The target was an Asp23/Gls24 family envelope stress response protein from Lactobacillales.

Target sequence: MADKIEAYKHNQVQATGAIEIAPQVIENIAAATALQSKGVRAIKRANKTIQDVFQRDAGVILYQNDRNEMVLDMSVELYFGTAVIAVAQNIQSQVIDQVKYMTDITIDVVNVHVTNLYMEKASK

Starting minibinder sequence: SSTYEQAKEVVDSLEKEYEEYLKENPEAKEKDIFEFKIYRDDGKLYLYFLKQVASGNSITLKLPVIEN

All structures and outcomes described here were computed, so each verdict rests on a prediction rather than an assay.

## Variant 1: Lys62 to glycine

The starting design served as the template, meaning the best design so far. The first edit put glycine in place of Lys62, a residue of the binder's third strand that only grazed target Val114 and Thr115. Against the template, the variant likely lost on predicted binding and was set aside. Gly62 made a backbone hydrogen bond with target Val114, but glycine's flexibility may have cost the strand more than that bond returned.

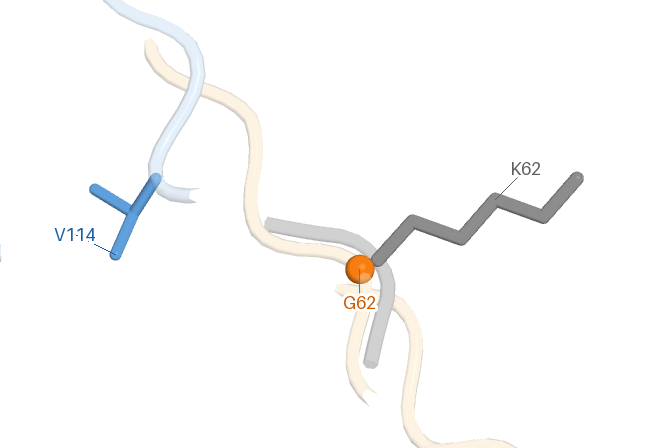
Glycine (orange) in place of binder Lys62 (gray), with target Val114 (blue). Throughout, dashed lines are the polar contacts of just the one model drawn; only those that persist from model to model count as bonds in the text.

## Variant 2: Phe34 to isoleucine

Isoleucine went in place of Phe34, which brushed target Ile85 from the binder's first strand. The edit was predicted to be neutral for binding and was not kept. Ile34 made no lasting target contact, but binder Tyr18 settled against target Ile85, perhaps compensating.

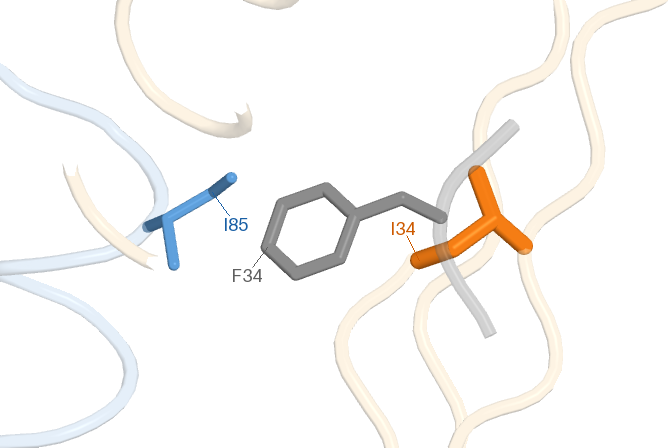
Isoleucine in place of binder Phe34, with target Ile85.

## Variant 3: Leu61 to tryptophan

Tryptophan was tried in place of Leu61, a third-strand residue nestled against target Val84, Val114 and Leu117. The computed verdict was a large loss. The complex could no longer be modelled reliably, possibly because the bulky indole ring did not fit the space that leucine had filled.

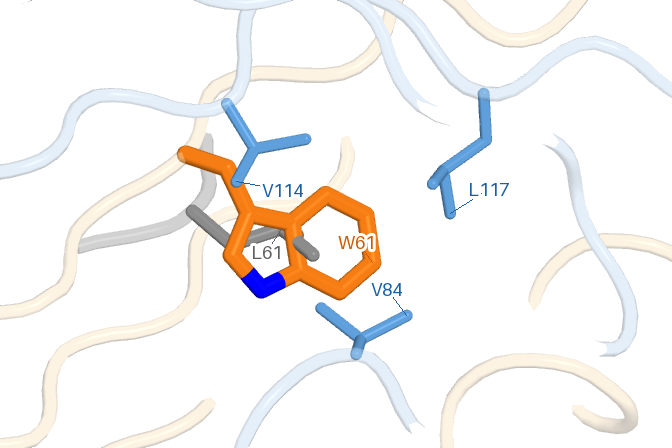
Tryptophan in place of binder Leu61, with target Val84, Val114 and Leu117.

## Variant 4: Ser58 to glycine

This variant had glycine in place of Ser58. The third-strand serine hydrogen-bonded to target Gln92, Asn111 and Val112 through its backbone, and to Asn111 through its side chain. In the prediction, the variant lost to the template. The backbone bonds survived, so the likely costs were the missing hydroxyl bond and a looser strand.

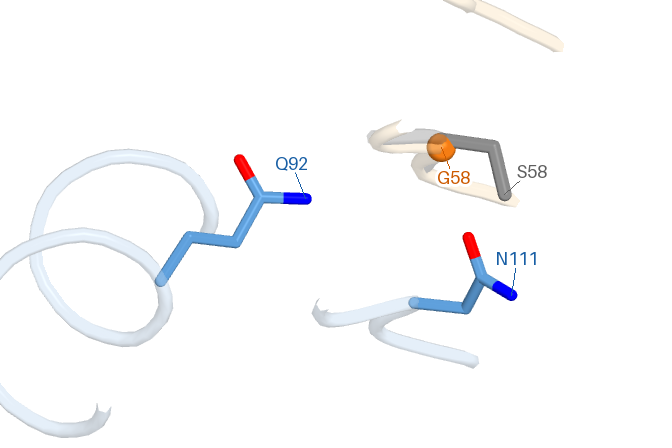
Glycine in place of binder Ser58, with target Gln92 and Asn111.

## Variant 5: Ile59 to asparagine

Asparagine went in place of Ile59, which rested on target Ile85 and Ala88 from the third strand. The edit was predicted to be highly detrimental to binding. No dependable binding arrangement emerged. Asparagine is close to isoleucine in size, but its polar amide was probably a poor partner for this hydrophobic patch.

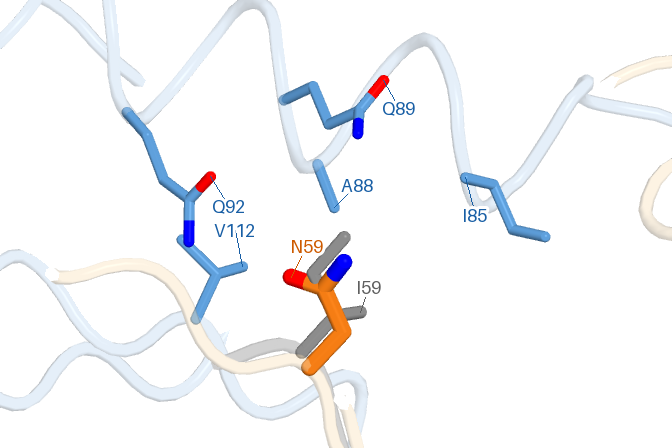
Asparagine in place of binder Ile59, with target residues including Ile85 and Ala88.

## Variant 6: Glu17 to phenylalanine

Phenylalanine was put in place of Glu17 in the binder's helix. The glutamate lay against target Ala83, Val84 and Ile85 and hydrogen-bonded to the backbone of Val84, Ile85 and Ala86. The predicted result was a large loss, and the binder's placement became uncertain. Backbone NH groups at the start of a helix lack partners within it. The carboxylate probably capped those of the target's helix, which a phenyl ring cannot do.

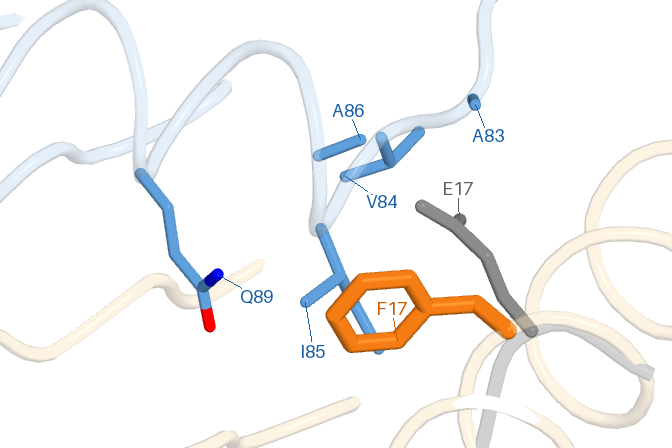
Phenylalanine in place of binder Glu17, overlaid on the template's pose, with target Ala83 to Ala86 and Gln89.

## Variant 7: Gln6 to valine

The edit was valine in place of Gln6, a helix residue touching target Phe80 and Met119. It likely tied with the template on predicted binding and was not retained. Val6 had no consistent contact with the target, suggesting that the glutamine's contacts had contributed little.

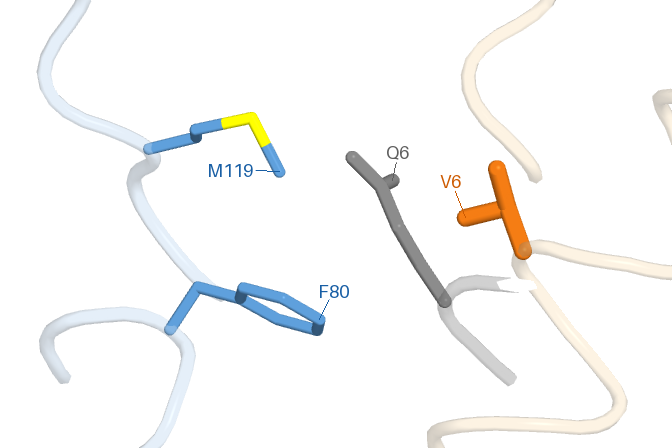
Valine in place of binder Gln6, with target Phe80 and Met119.

## Variant 8: Leu61 to phenylalanine

Phenylalanine went in place of Leu61, which contacted target Val84, Val114 and Leu117. In this binder, the edit was predicted to be detrimental to binding. The ring kept only the Val114 contact, and binder Glu17 lost its packing against target Val84. The rigid ring may have disturbed the fit around it.

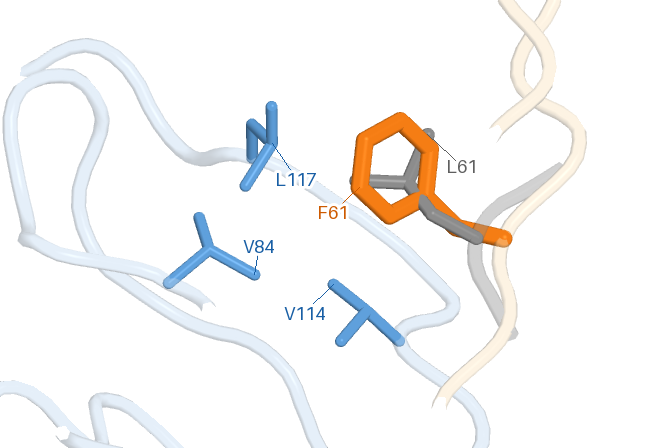
Phenylalanine in place of binder Leu61, with target Val84, Val114 and Leu117.

## Variant 9: Lys51 to leucine

Leucine was tried in place of Lys51, a second-strand residue that leaned on target Ile85 and hydrogen-bonded to target Gln89. The computed verdict was a large gain, and the variant became the template. Leu51 kept the Ile85 contact and gave up the hydrogen bond. Burying a charge is costly, while an exposed hydrogen bond competes with water, so a nonpolar side chain probably suited this spot better.

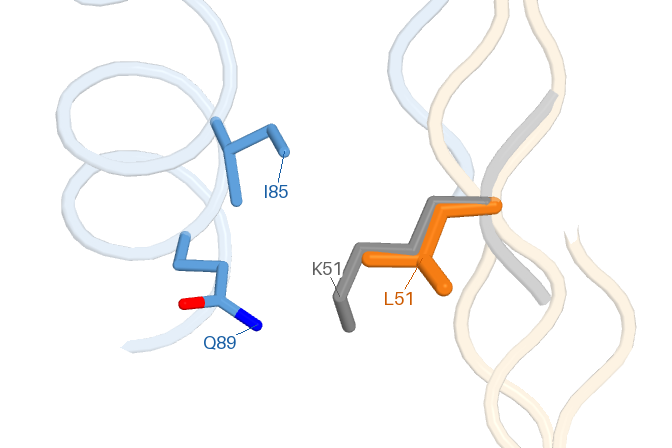
Leucine in place of binder Lys51, with target Ile85 and Gln89.

## Variant 10: Glu17 to tyrosine

The new template received tyrosine in place of Glu17, the residue hydrogen-bonded to the backbone of target Val84, Ile85 and Ala86. On predicted binding, the variant lost by a wide margin. Tyr17 touched target Ala83, Ile85 and Ala86 but made none of those bonds. Binder Tyr21 also parted from target Gln89, and binder Leu61 from target Leu117. Aromatic packing apparently could not replace the helix cap.

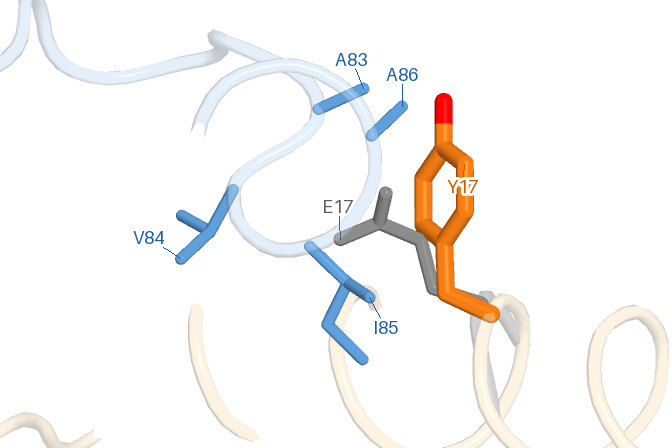
Tyrosine in place of binder Glu17, with target Ala83 to Ala86.

## Variant 11: Ser2 to isoleucine

Isoleucine went in place of Ser2, a loop residue with no persistent target contact. The edit was predicted to be beneficial for binding and was carried forward. Ile2 did not engage the target steadily either, but binder Leu14 gained a contact with target Ile85. The effect may have been indirect, through the seating of the binder's helix.

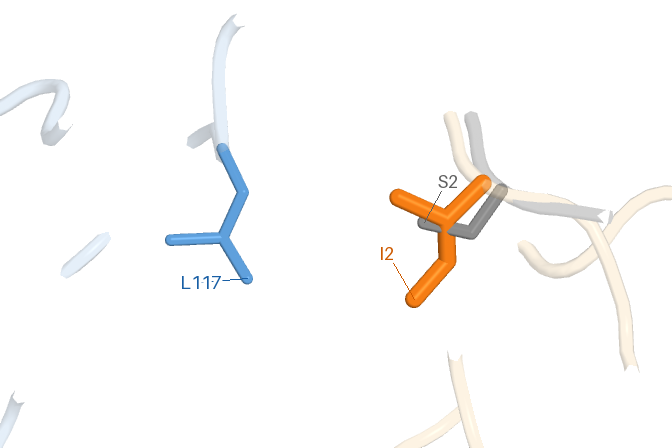
Isoleucine in place of binder Ser2, with target Leu117.

## Variant 12: Leu61 to phenylalanine, revisited

Phenylalanine was again put in place of Leu61, which in this template touched target Val114 and Leu117 but not Val84. The computed verdict was neutral, and leucine stayed. Phe61 touched only Val114. Binder Leu51 gained packing against target Ile85, binder Thr60 traded its hydrogen bond to target His113 for packing, and binder Leu63 left target Asn116. These shifts may have balanced out, and position 61 no longer had a Val84 contact to lose.

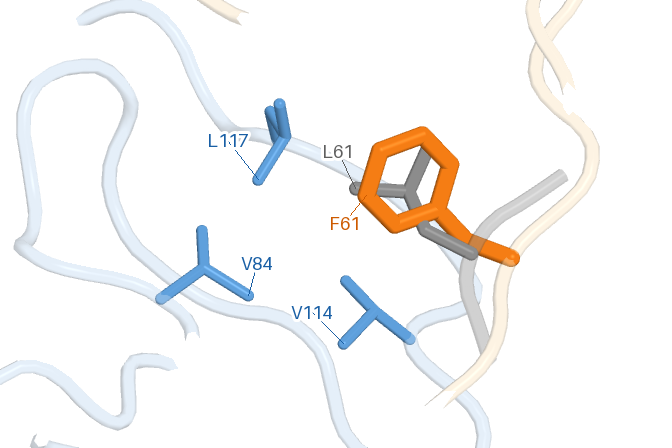
Phenylalanine in place of binder Leu61, with target Val84, Val114 and Leu117.

## Variant 13: Phe36 to leucine

This variant had leucine in place of Phe36, a first-strand residue with no regular partner on the target. It likely won on predicted binding and became the template. Leu36 also lacked a steady partner, so the contacts did not explain the gain. Better packing within the binder was one possibility.

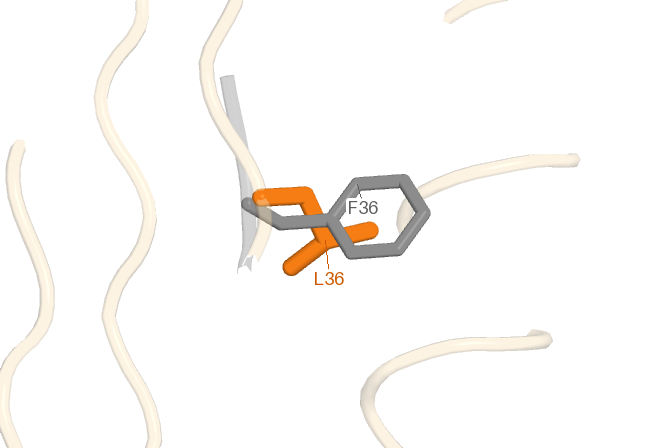
Leucine in place of binder Phe36, with no target residue near enough to show.

## Variant 14: Tyr18 to threonine

Threonine went in place of Tyr18, a helix residue in marginal contact with target Ile85. The edit was predicted to be neutral for binding and was dropped. Thr18 touched Ile85 just as lightly. Binder Leu61 and Leu63 picked up target Val84 and Thr115, respectively, while binder Leu14 lost target Ile85, perhaps an even exchange.

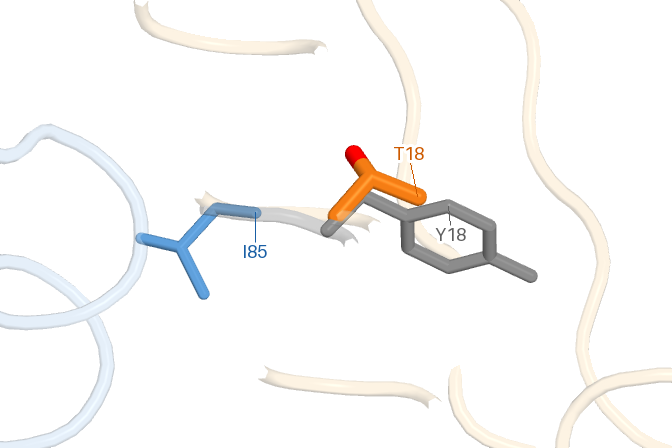
Threonine in place of binder Tyr18, with target Ile85.

## Variant 15: Ile59 to asparagine, revisited

The current template received asparagine in place of Ile59, which still sat against target Ile85 and Ala88. The predicted result was a loss. Asn59 kept Ala88 and hydrogen-bonded to target Gln92 but no longer covered Ile85. The penalty was milder than in variant 5, possibly because the retained edits helped hold the interface together.

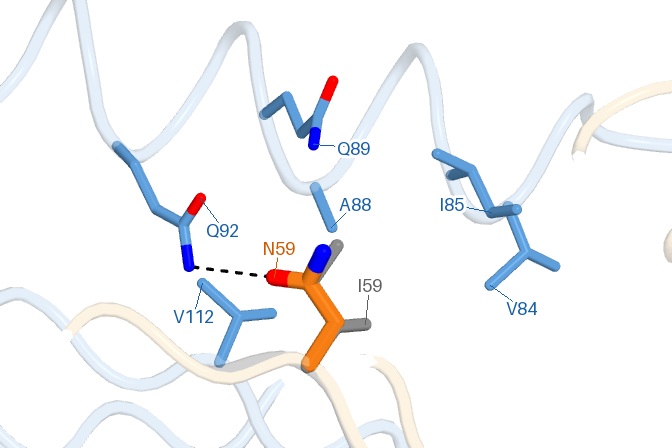
Asparagine in place of binder Ile59, with target residues including Ile85, Ala88 and Gln92.

## Variant 16: Leu51 to phenylalanine

Phenylalanine was tried in place of Leu51, which pressed against target Ile85. The variant likely tied on predicted binding, leaving the template unchanged. Phe51 preserved that contact, although binder Leu63 lost target Asn116. Nonpolar character seemed to matter more at position 51 than exact shape.

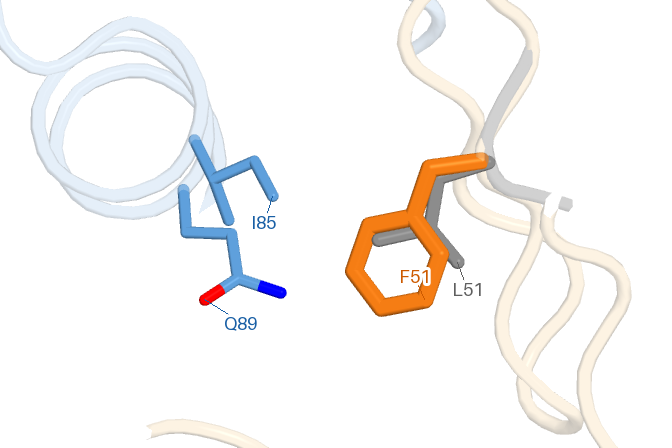
Phenylalanine in place of binder Leu51, with target Ile85 and Gln89.

## Variant 17: Tyr21 to threonine

Threonine went in place of Tyr21, a helix residue lying against target Gln89. The edit was predicted to leave binding about the same and was not adopted. Thr21 merely skimmed target Ile85, which suggested that the ring's contact with Gln89 was dispensable.

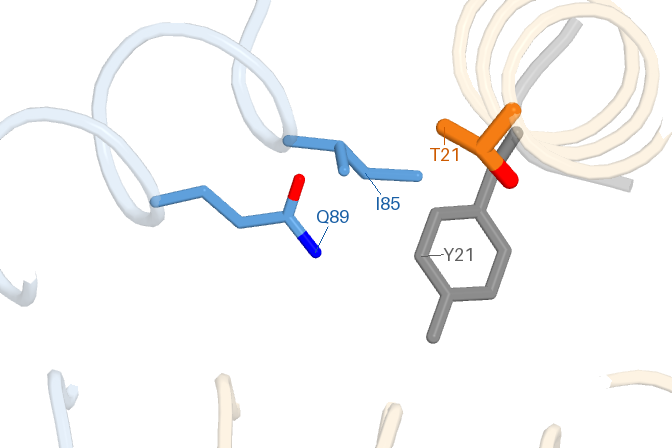
Threonine in place of binder Tyr21, with target Ile85 and Gln89.

## Variant 18: Ile59 to arginine

Arginine was put in place of Ile59, the partner of target Ile85 and Ala88. The computed verdict was a loss. Arg59 lay along target Ala88 and Gln89 and hydrogen-bonded to Gln89 and Gln92. Binder Leu63 gained target Thr115, while binder Tyr21 lost target Gln89. As with asparagine, new polar bonds apparently did not repay the lost hydrophobic contact with Ile85.

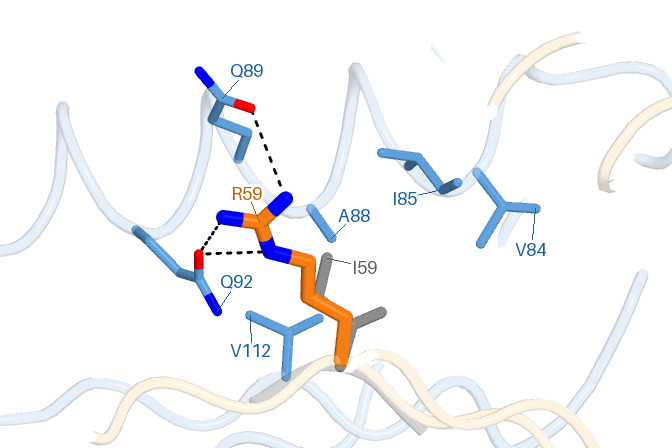
Arginine in place of binder Ile59, with target residues including Ile85, Ala88, Gln89 and Gln92.

## Variant 19: Glu15 to leucine

The edit was leucine in place of Glu15, a helix residue without a stable target contact. It likely tied with the template on predicted binding and was not kept. Leu15 found no partner on the target either, so the added hydrophobic surface probably went unused.

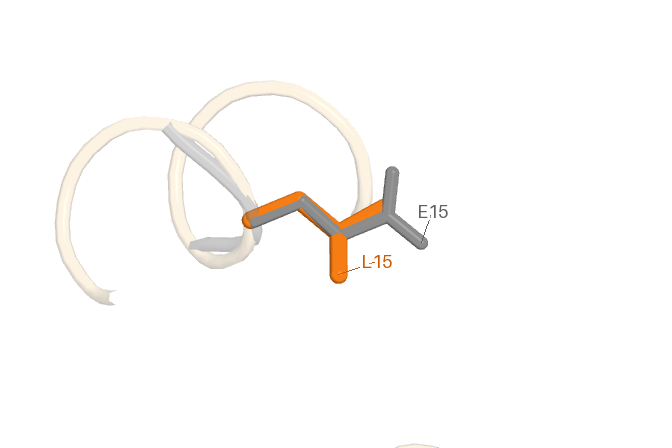
Leucine in place of binder Glu15, with no target residue near enough to show.

## The final design

The best design was variant 13, with isoleucine in place of Ser2, leucine in place of Phe36 and leucine in place of Lys51. Its interface was modelled with confidence, and its predicted binding was far better than that of the starting design.

Final sequence: SITYEQAKEVVDSLEKEYEEYLKENPEAKEKDIFELKIYRDDGKLYLYFLLQVASGNSITLKLPVIEN

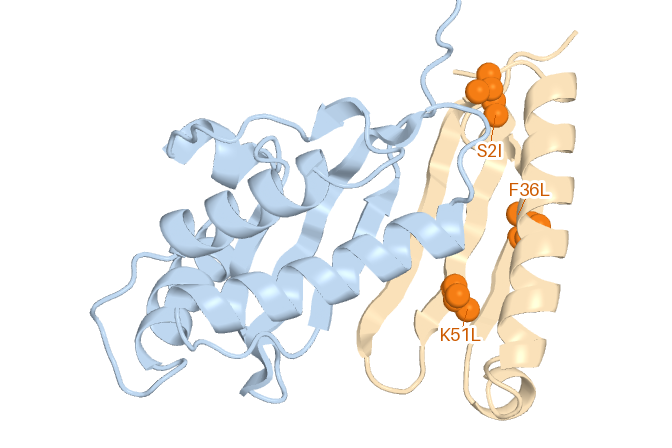
The final complex, with the target pale blue, the binder pale orange and the side chains that differ from the start as orange spheres.

## What this target wants from a binder

The predictions favored nonpolar cover for target Ile85, supplied by binder Leu14, Phe49, Leu51 and Ile59. At binder position 51, leucine far outperformed lysine, and phenylalanine did about as well as leucine. At position 59, isoleucine beat both asparagine and arginine. Leucine suited position 61, beside target Val114 and Leu117, where phenylalanine was at best neutral and tryptophan was strongly disfavored.

The favored polar contacts largely involved backbone atoms. Binder Glu17 appeared to cap the target helix at Val84 to Ala86. Binder Ser58 and Thr60 paired with the target strand at Val112 and Val114, while their side chains bonded to target Asn111 and His113. Binder Ile2 and Leu36 were preferred despite making no steady target contact, and positions 6, 15, 18, 21 and 34 each tolerated the one replacement tried.

The predictions argued against aromatic rings at binder position 17, glycine at 58 or 62 in the pairing strand, excess bulk at 61, and giving up hydrophobic packing at 59 for extra hydrogen bonds.